How can a small protein hold on to a surface that mixes oily side chains with charged ones? Covering the oily groups releases water, but any polar group buried along with them needs a new partner. That is the problem posed by this site on the HigA family addiction module antidote protein of Dyella telluris, approached here with an 89-residue minibinder. All structures and effects of substitutions are computed, not measured.

Target sequence: MRLTLAPPPAPPPVLLHPRLQIDTATRLRSPGVVLRDDFMRPNSVSANELARRSGIPAWHIRCVLVGAPIHAEEAWRLADALNTSALYWLLLQARYDLDQVMRSNSRGVRGVE

Starting binder sequence: MSMVEWVLEKYGGNKKVKVEIIESDYKDLNIVSVYKYDKDGKESRTLYATEYKGKYAVFINEGDEEEEEYLENREELLEEIKEFVKELE

Predicted complex (target, then binder):
């Protein structure tokens, strides 16, 4: 994906009702996967280079890439470095976290049901 | 034995590499860096072994280039570290 000066994609207008997420075979991408596949790899940006651009320590970027969460400070710095909004990263994280909870609850509910 | 303890025990005294543990605020995060020094005493290649909540990756950096590989278990991670150190000779 190309990063441009365009505003970040709006989040889906719908908070997906659990029934709309019943297809548990489809998973939201973690913020780390989005960072890697949509920003870093397409632009040949290493964790070290992103660290230099953003001010986030390189070890922290590598953590995010393996699944560690993005918090407000990282979101702010990534937004500046990658020309997105900070809210973009926080929404990705929130959606991913919610999806993980919904899948966990679906597993338990499905077993009861 | 943790990945960190294993790497320090195996490679902490190795004269051809420097091992560094990266401390963080993240619970369940383990990061170890293994550096090779070039002929001039400067780092030339670095491996970052990262383990977080059952997810494993190695990142191998040389200059502006970085390769990564996501792994399924700790044993594969340790094997990547072994191969990296072996190739530095």
């Amino acid at each position: 994906m190309r990063l441009t000066l365009a505003p970040p994609p709006a989040p889906p207008p719908v908070l997906l009702h659990p029934r709309l997420q019943i297809d548990t075979a489809t998973r939201l991408r973690s913020p780390g996967v989005v960072l890697r596949d949509d920003f870093m790899r397409p632009n040949s940006v290493s964790a070290n280079e992103l660290a230099r651009r953003s001010g986030i320590p390189a070890w922290h970027i590598r953590c995010v890439l393996v699944g560690a969460p993005i918090h407000a400070e990282e979101a702010w710095r990534l937004a500046d470095a990658l020309n997105t909004s900070a809210l973009y990263w926080l929404l990705l994280q929130a959606r991913y976290d919610l999806d993980q909870v919904m899948r966990s609850n679906s597993r338990g509910v499905r077993g009861v049901e | 034995m943790s990945m960190v303890e294993w790497v320090l025990e195996k490679y902490g005294g190795n004269k051809k590499v420097k091992v560094e543990i990266i401390e963080s605020d993240y619970k369940d995060l383990n990061i170890v860096s293994v550096y090779k020094y070039d002929k001039d005493g400067k780092e030339s290649r670095t491996l970052y072994a990262t383990e977080y909540k059952g997810k494993y990756a190695v990142f191998i950096n040389e200059g502006d280039e970085e390769e990564e590989e996501y792994l399924e278990n700790r044993e594969e991670l340790l094997e990547e570290i072994k191969e990296f150190v072996k190739e530095l000779e």

Every substitution is in the binder. Each mutant is made from, and compared with, the parent, meaning the best design so far.

Problem: Does Y26L+Y52H tend to improve or spoil binding?

Solution: It is predicted to spoil it badly. In the parent, loop residue Y26 rests against target H60, A68 and P69, hydrogen bonding to H60 and the P69 backbone, while strand residue Y52 covers target G67 and A68. The mutant has no reliable placement, perhaps because the smaller replacements cannot match the tyrosines' broad rings and hydroxyls.

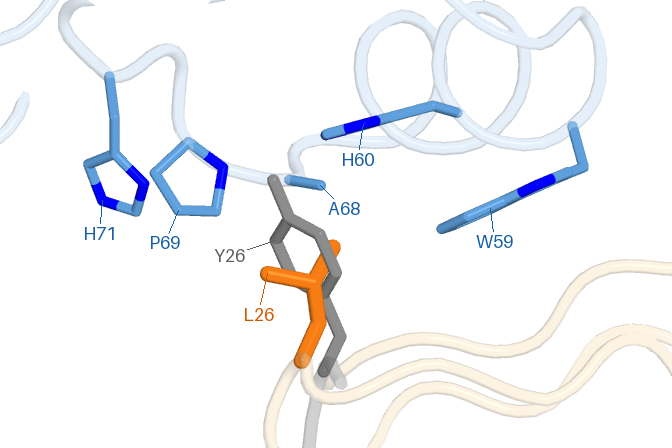
Y26L near target W59, H60, A68 and P69, with the old side chain gray, the new one orange and target residues blue. Here and below, any dashes link polar atoms that lie close in one sampled model; some don't hold up in repeat predictions, and the text doesn't count them.

Problem: Does Y52R+N61I confer better recognition of the target?

Solution: No, predicted recognition worsens sharply, and the docking becomes uncertain. Arginine puts a charge where Y52 covers uncharged target G67 and A68, and isoleucine cannot make the hydrogen bond from strand residue N61 to target N48. Either could be responsible.

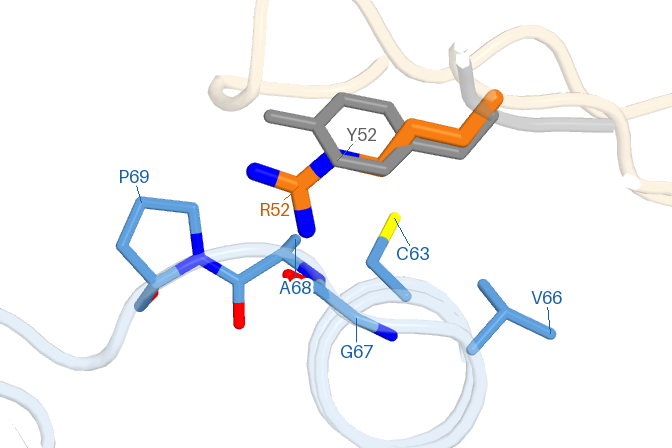
Y52R laid onto the parent's pose, near target V66, G67, A68 and P69.

Problem: Up, down or flat: where does S24P+D38E take binding?

Solution: Up, by prediction, and this mutant becomes the parent. Like serine, P24 touches target W59; its ring may suit the flat indole better and stiffen the binder's loop. Loop position 38 has no lasting contact either way, though its contribution cannot be excluded.

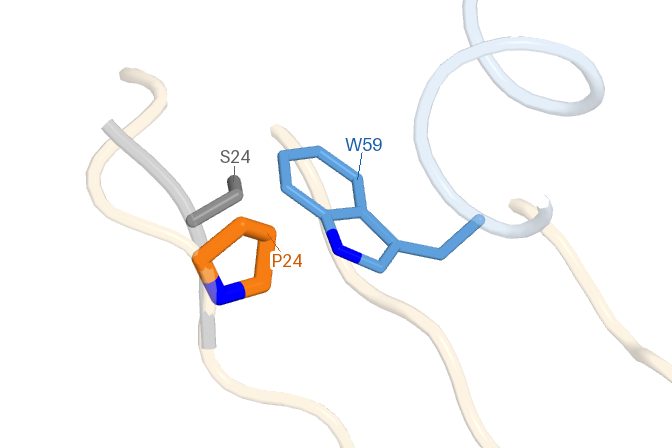
S24P beside target W59.

Problem: How would binding shift if the binder took on F59P+E66L?

Solution: It is expected to weaken greatly, with no dependable pose. Binder F59 lies against target R62 and L65, and proline removes that ring while probably distorting the strand. On the next strand, binder E66 touches target S46, hydrogen bonds to the A47 backbone and forms a salt bridge with R62. Leucine can make neither polar link.

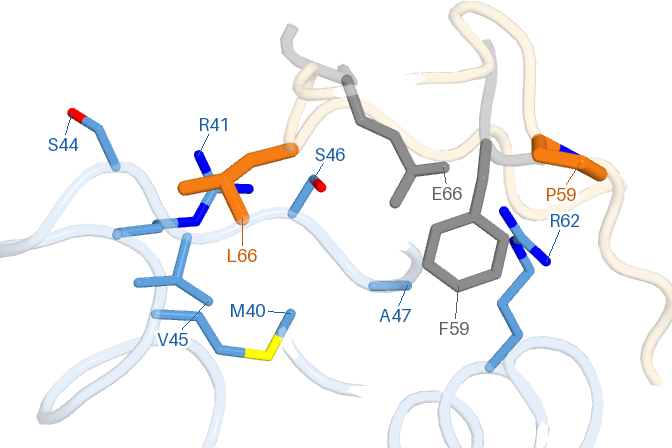
F59P+E66L near target S46, A47 and R62.

Problem: Does Y52L+A57F outperform the parent?

Solution: No, it falls far short in the prediction and finds no convincing fit. Binder Y52 spans target G67, A68 and P69, and strand residue A57 touches target V66. Leucine may cover too little, or phenylalanine may crowd a space suited to a methyl group.

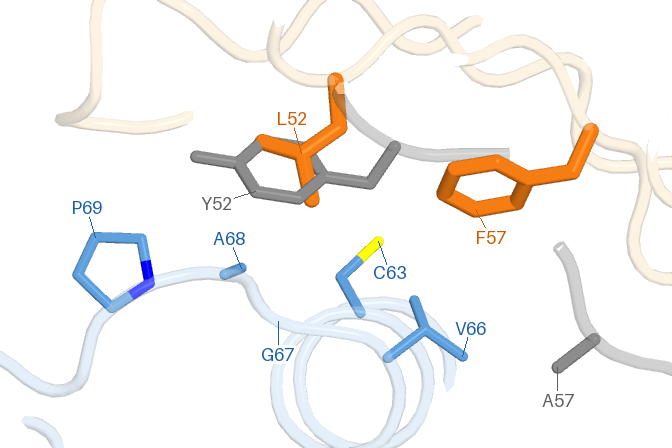
Y52L+A57F near target V66, G67, A68 and P69.

Problem: Is K39G+E66Q likely to help or harm binding?

Solution: It is predicted to help, and both substitutions are kept. Binder Q66 gives up the salt bridge to target R62 but retains the S46 contact and the A47 backbone hydrogen bond. Binder N61 now hydrogen bonds to R62, Y26 gains target W59, and Y52 gains target V66. The salt bridge thus seems dispensable, although G39, in a loop with no steady target contact, may share the credit.

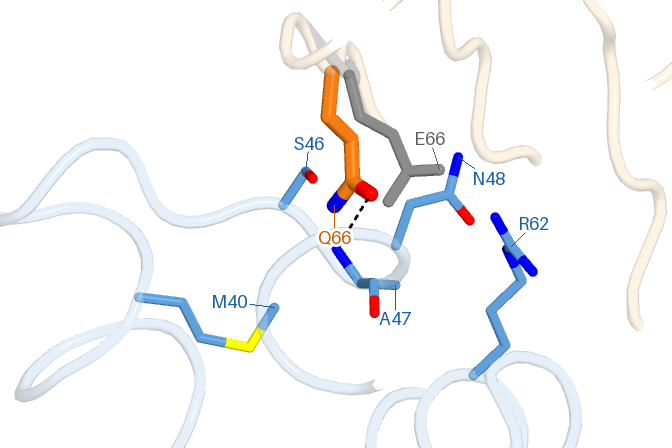
E66Q near target S46, A47, N48 and R62.

Problem: Does K42E+N61S improve recognition?

Solution: No, modelled recognition declines. Binder N61 reaches target R62, whereas the shorter serine only grazes target N48, and binder Y52 slips off target V66. Lost reach is a plausible cause, but the charge reversal at loop position 42, which holds no target residue, could also matter.

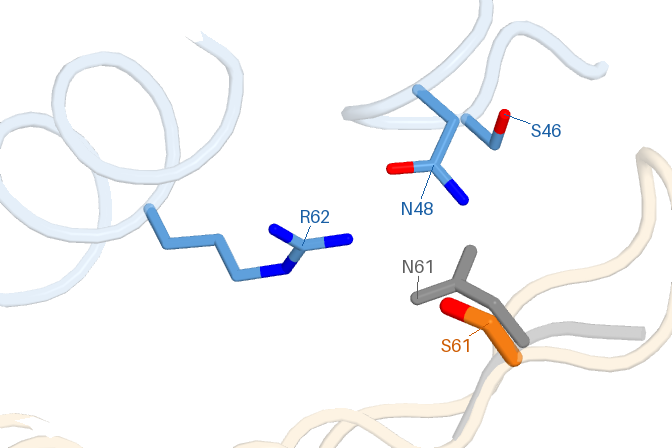
N61S near target S46, N48 and R62.

Problem: Does I31M send binding up, down or nowhere?

Solution: Up, in the computation, giving a new parent. This lone substitution lies on a strand and touches target W59 both before and after. The flexible, unbranched methionine, with its polarizable sulfur, may settle against the indole better than isoleucine does.

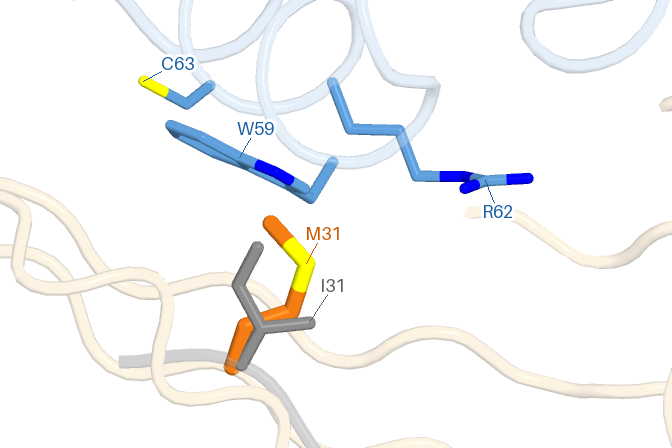
I31M near target W59, R62 and C63.

Problem: What would V34I+T50V do to binding?

Solution: It is expected to strengthen it, and the pair is carried forward. On its strand, V50 keeps threonine's contact with target V66 but replaces a hydroxyl with a methyl, plausibly a better match for an oily partner. Binder F59 gains contact with V66 as Y52 and A57 lose it. Strand position 34 has no steady target contact but might act through the fold.

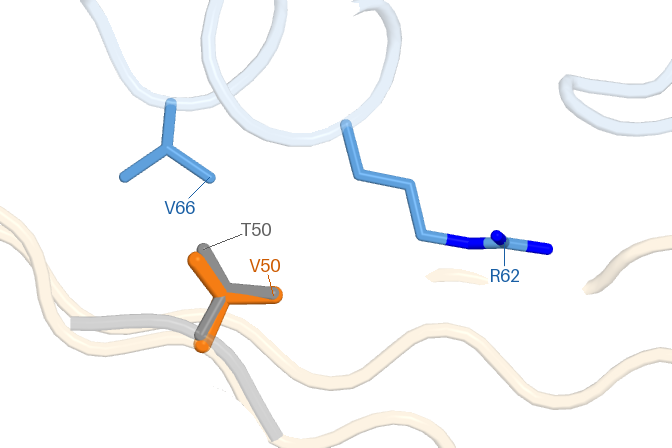
T50V near target R62 and V66.

Problem: Is it fair to say that N61F+Q66M beats the parent?

Solution: No, it is predicted to do far worse, without a trustworthy pose. The parent's two amides hydrogen bond to target R62 and the A47 backbone. Hydrophobic replacements would probably leave those polar groups poorly partnered.

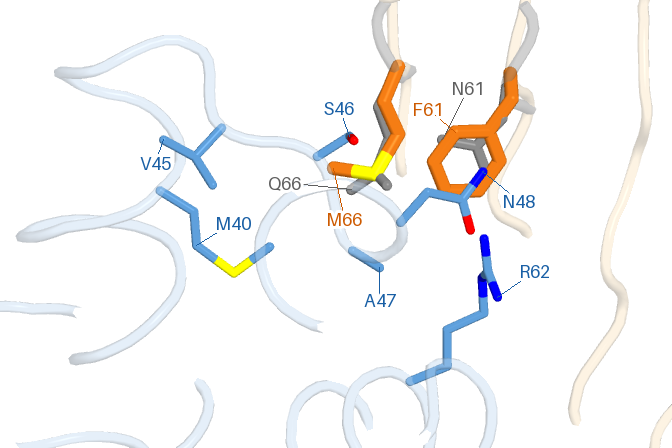
N61F+Q66M laid onto the parent's pose, near target S46, A47, N48 and R62.

Problem: Does Y26V+K55L tend to improve or spoil binding?

Solution: It spoils predicted binding severely, leaving the placement unresolved. Binder Y26 touches target W59, H60, C63 and A68, a spread that valine could hardly cover. Strand residue K55 only brushes target V66, so the lost tyrosine is the likelier cause.

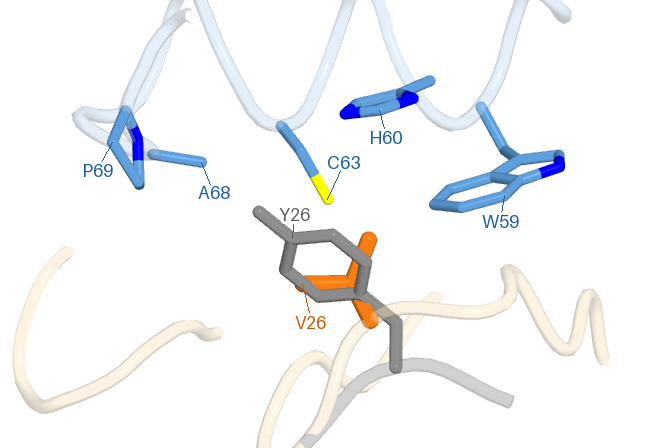
Y26V laid onto the parent's pose, near target W59, H60, C63 and A68.

Problem: Does E72D confer better recognition?

Solution: No, predicted recognition is essentially unchanged, and the parent stays. This loop residue keeps its charge and has no steady target contact at either length. Binder K55 settles against target V66, with no evident benefit.

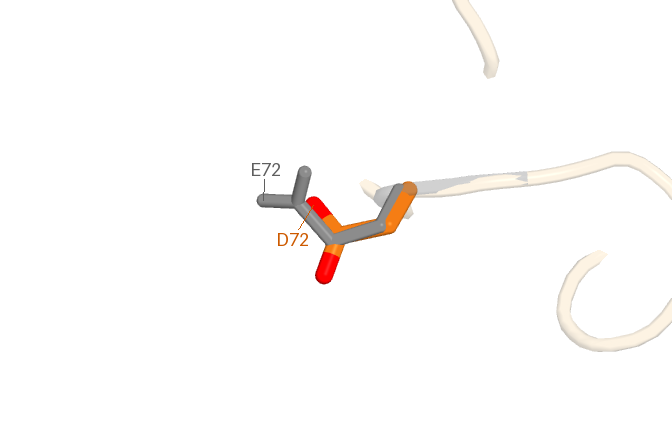
E72D, with no target residue close enough to draw.

Problem: Up, down or flat for L29A+L77F?

Solution: Flat, as modelled, so neither is adopted. Strand residue L29 touches target W59 and C63, while alanine scarcely reaches C63, and binder F59 loses target V66. Possibly in compensation, binder P24 meets C63 and Y26 hydrogen bonds to target H60 and the P69 backbone. Helix position 77 stays clear of the target.

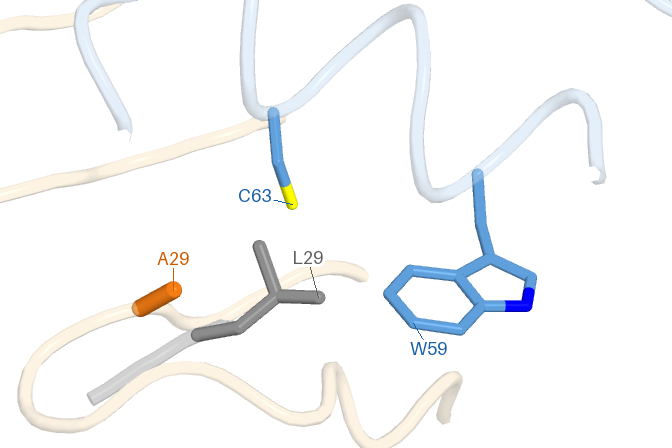
L29A near target W59 and C63.

Problem: How would binding respond to V50Y+Q66E?

Solution: It is expected to weaken greatly. Where binder V50 touches only target V66, tyrosine also meets R62 and C63 and hydrogen bonds to the W59 backbone. Binder E66 restores the salt bridge to R62. However, binder F59 loses V66, and N61 switches from target R62 to N48. The new contacts may come at the expense of a better arrangement.

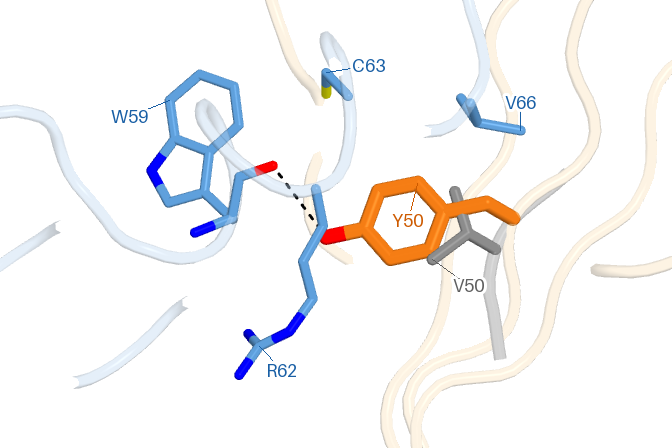
V50Y near target W59, R62, C63 and V66.

Problem: Does Y37K+L77F outperform the parent?

Solution: No, its predicted binding is far poorer. Neither loop position 37 nor helix position 77 holds the target before or after, and binder Y52 even gains target V66, so contacts do not explain this. Since L77F is tolerated alongside L29A, suspicion falls on Y37K, perhaps through the binder's fold.

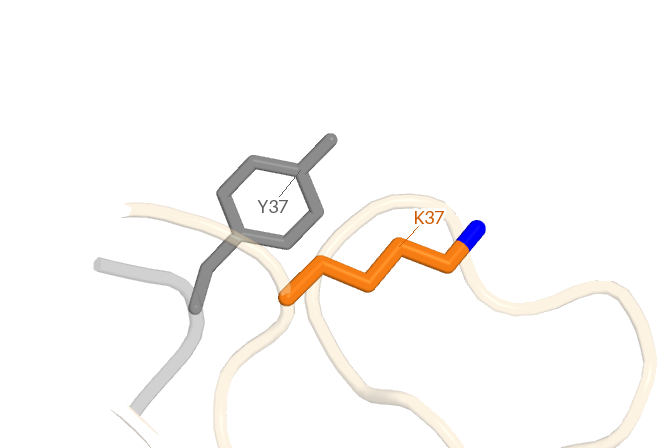
Y37K, with no target residue close enough to draw.

Problem: Is V32A+Q66E likely to help or harm binding?

Solution: It is predicted to harm it. Binder E66 adds the target R62 salt bridge to glutamine's contacts, and binder E23 gains target W59 while Y52 and Y70 gain target V66. Yet binder P24 leaves W59, and Y26 leaves target H60 and A68. Strand position 32 has no steady target contact, so shrinking it may loosen the fold, but the two effects cannot be separated.

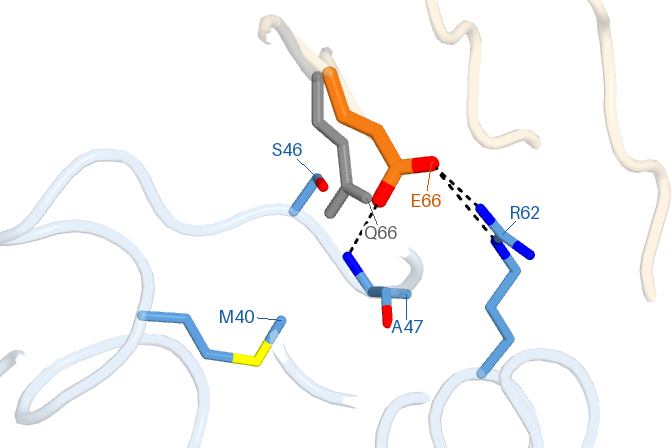
Q66E near target S46, A47 and R62.

The best design is the last parent, S24P+I31M+V34I+D38E+K39G+T50V+E66Q. It has a confidently modelled interface and is predicted to bind far better than the start.

Final binder sequence: MSMVEWVLEKYGGNKKVKVEIIEPDYKDLNMVSIYKYEGDGKESRTLYAVEYKGKYAVFINEGDEQEEEYLENREELLEEIKEFVKELE

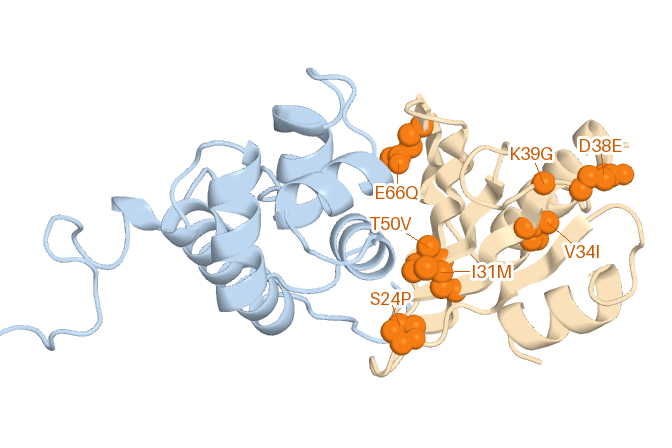
The final complex, with the target pale blue, the binder pale orange and side chains that differ from the start as orange spheres.

The predictions favor nonpolar cover for target W59, supplied by binder I22, P24, Y26, L29 and M31, with some latitude at 29. They favor a compact hydrophobic residue at binder position 50 against target V66, and aromatic rings at 26, at 52 over target G67 and A68, and at 59 against target R62, L65 and V66. Every mutant lacking one of those rings fares much worse, though each carries a second substitution.

On the polar side, they favor amides: binder N61 for target R62, and Q66 for the target A47 backbone. Binder D64 and E68 pair with target R52 and R41, and Y48 and Y70 rest on target R62 and R36, though none of these four is tested. With the same caution about paired substitutions, the predictions argue against hydrophobic residues at binder 61 and 66, bulk at 50 or 57, a return to glutamate at 66 merely for its salt bridge, and treating noncontacting residues such as V32 and Y37 as free to change.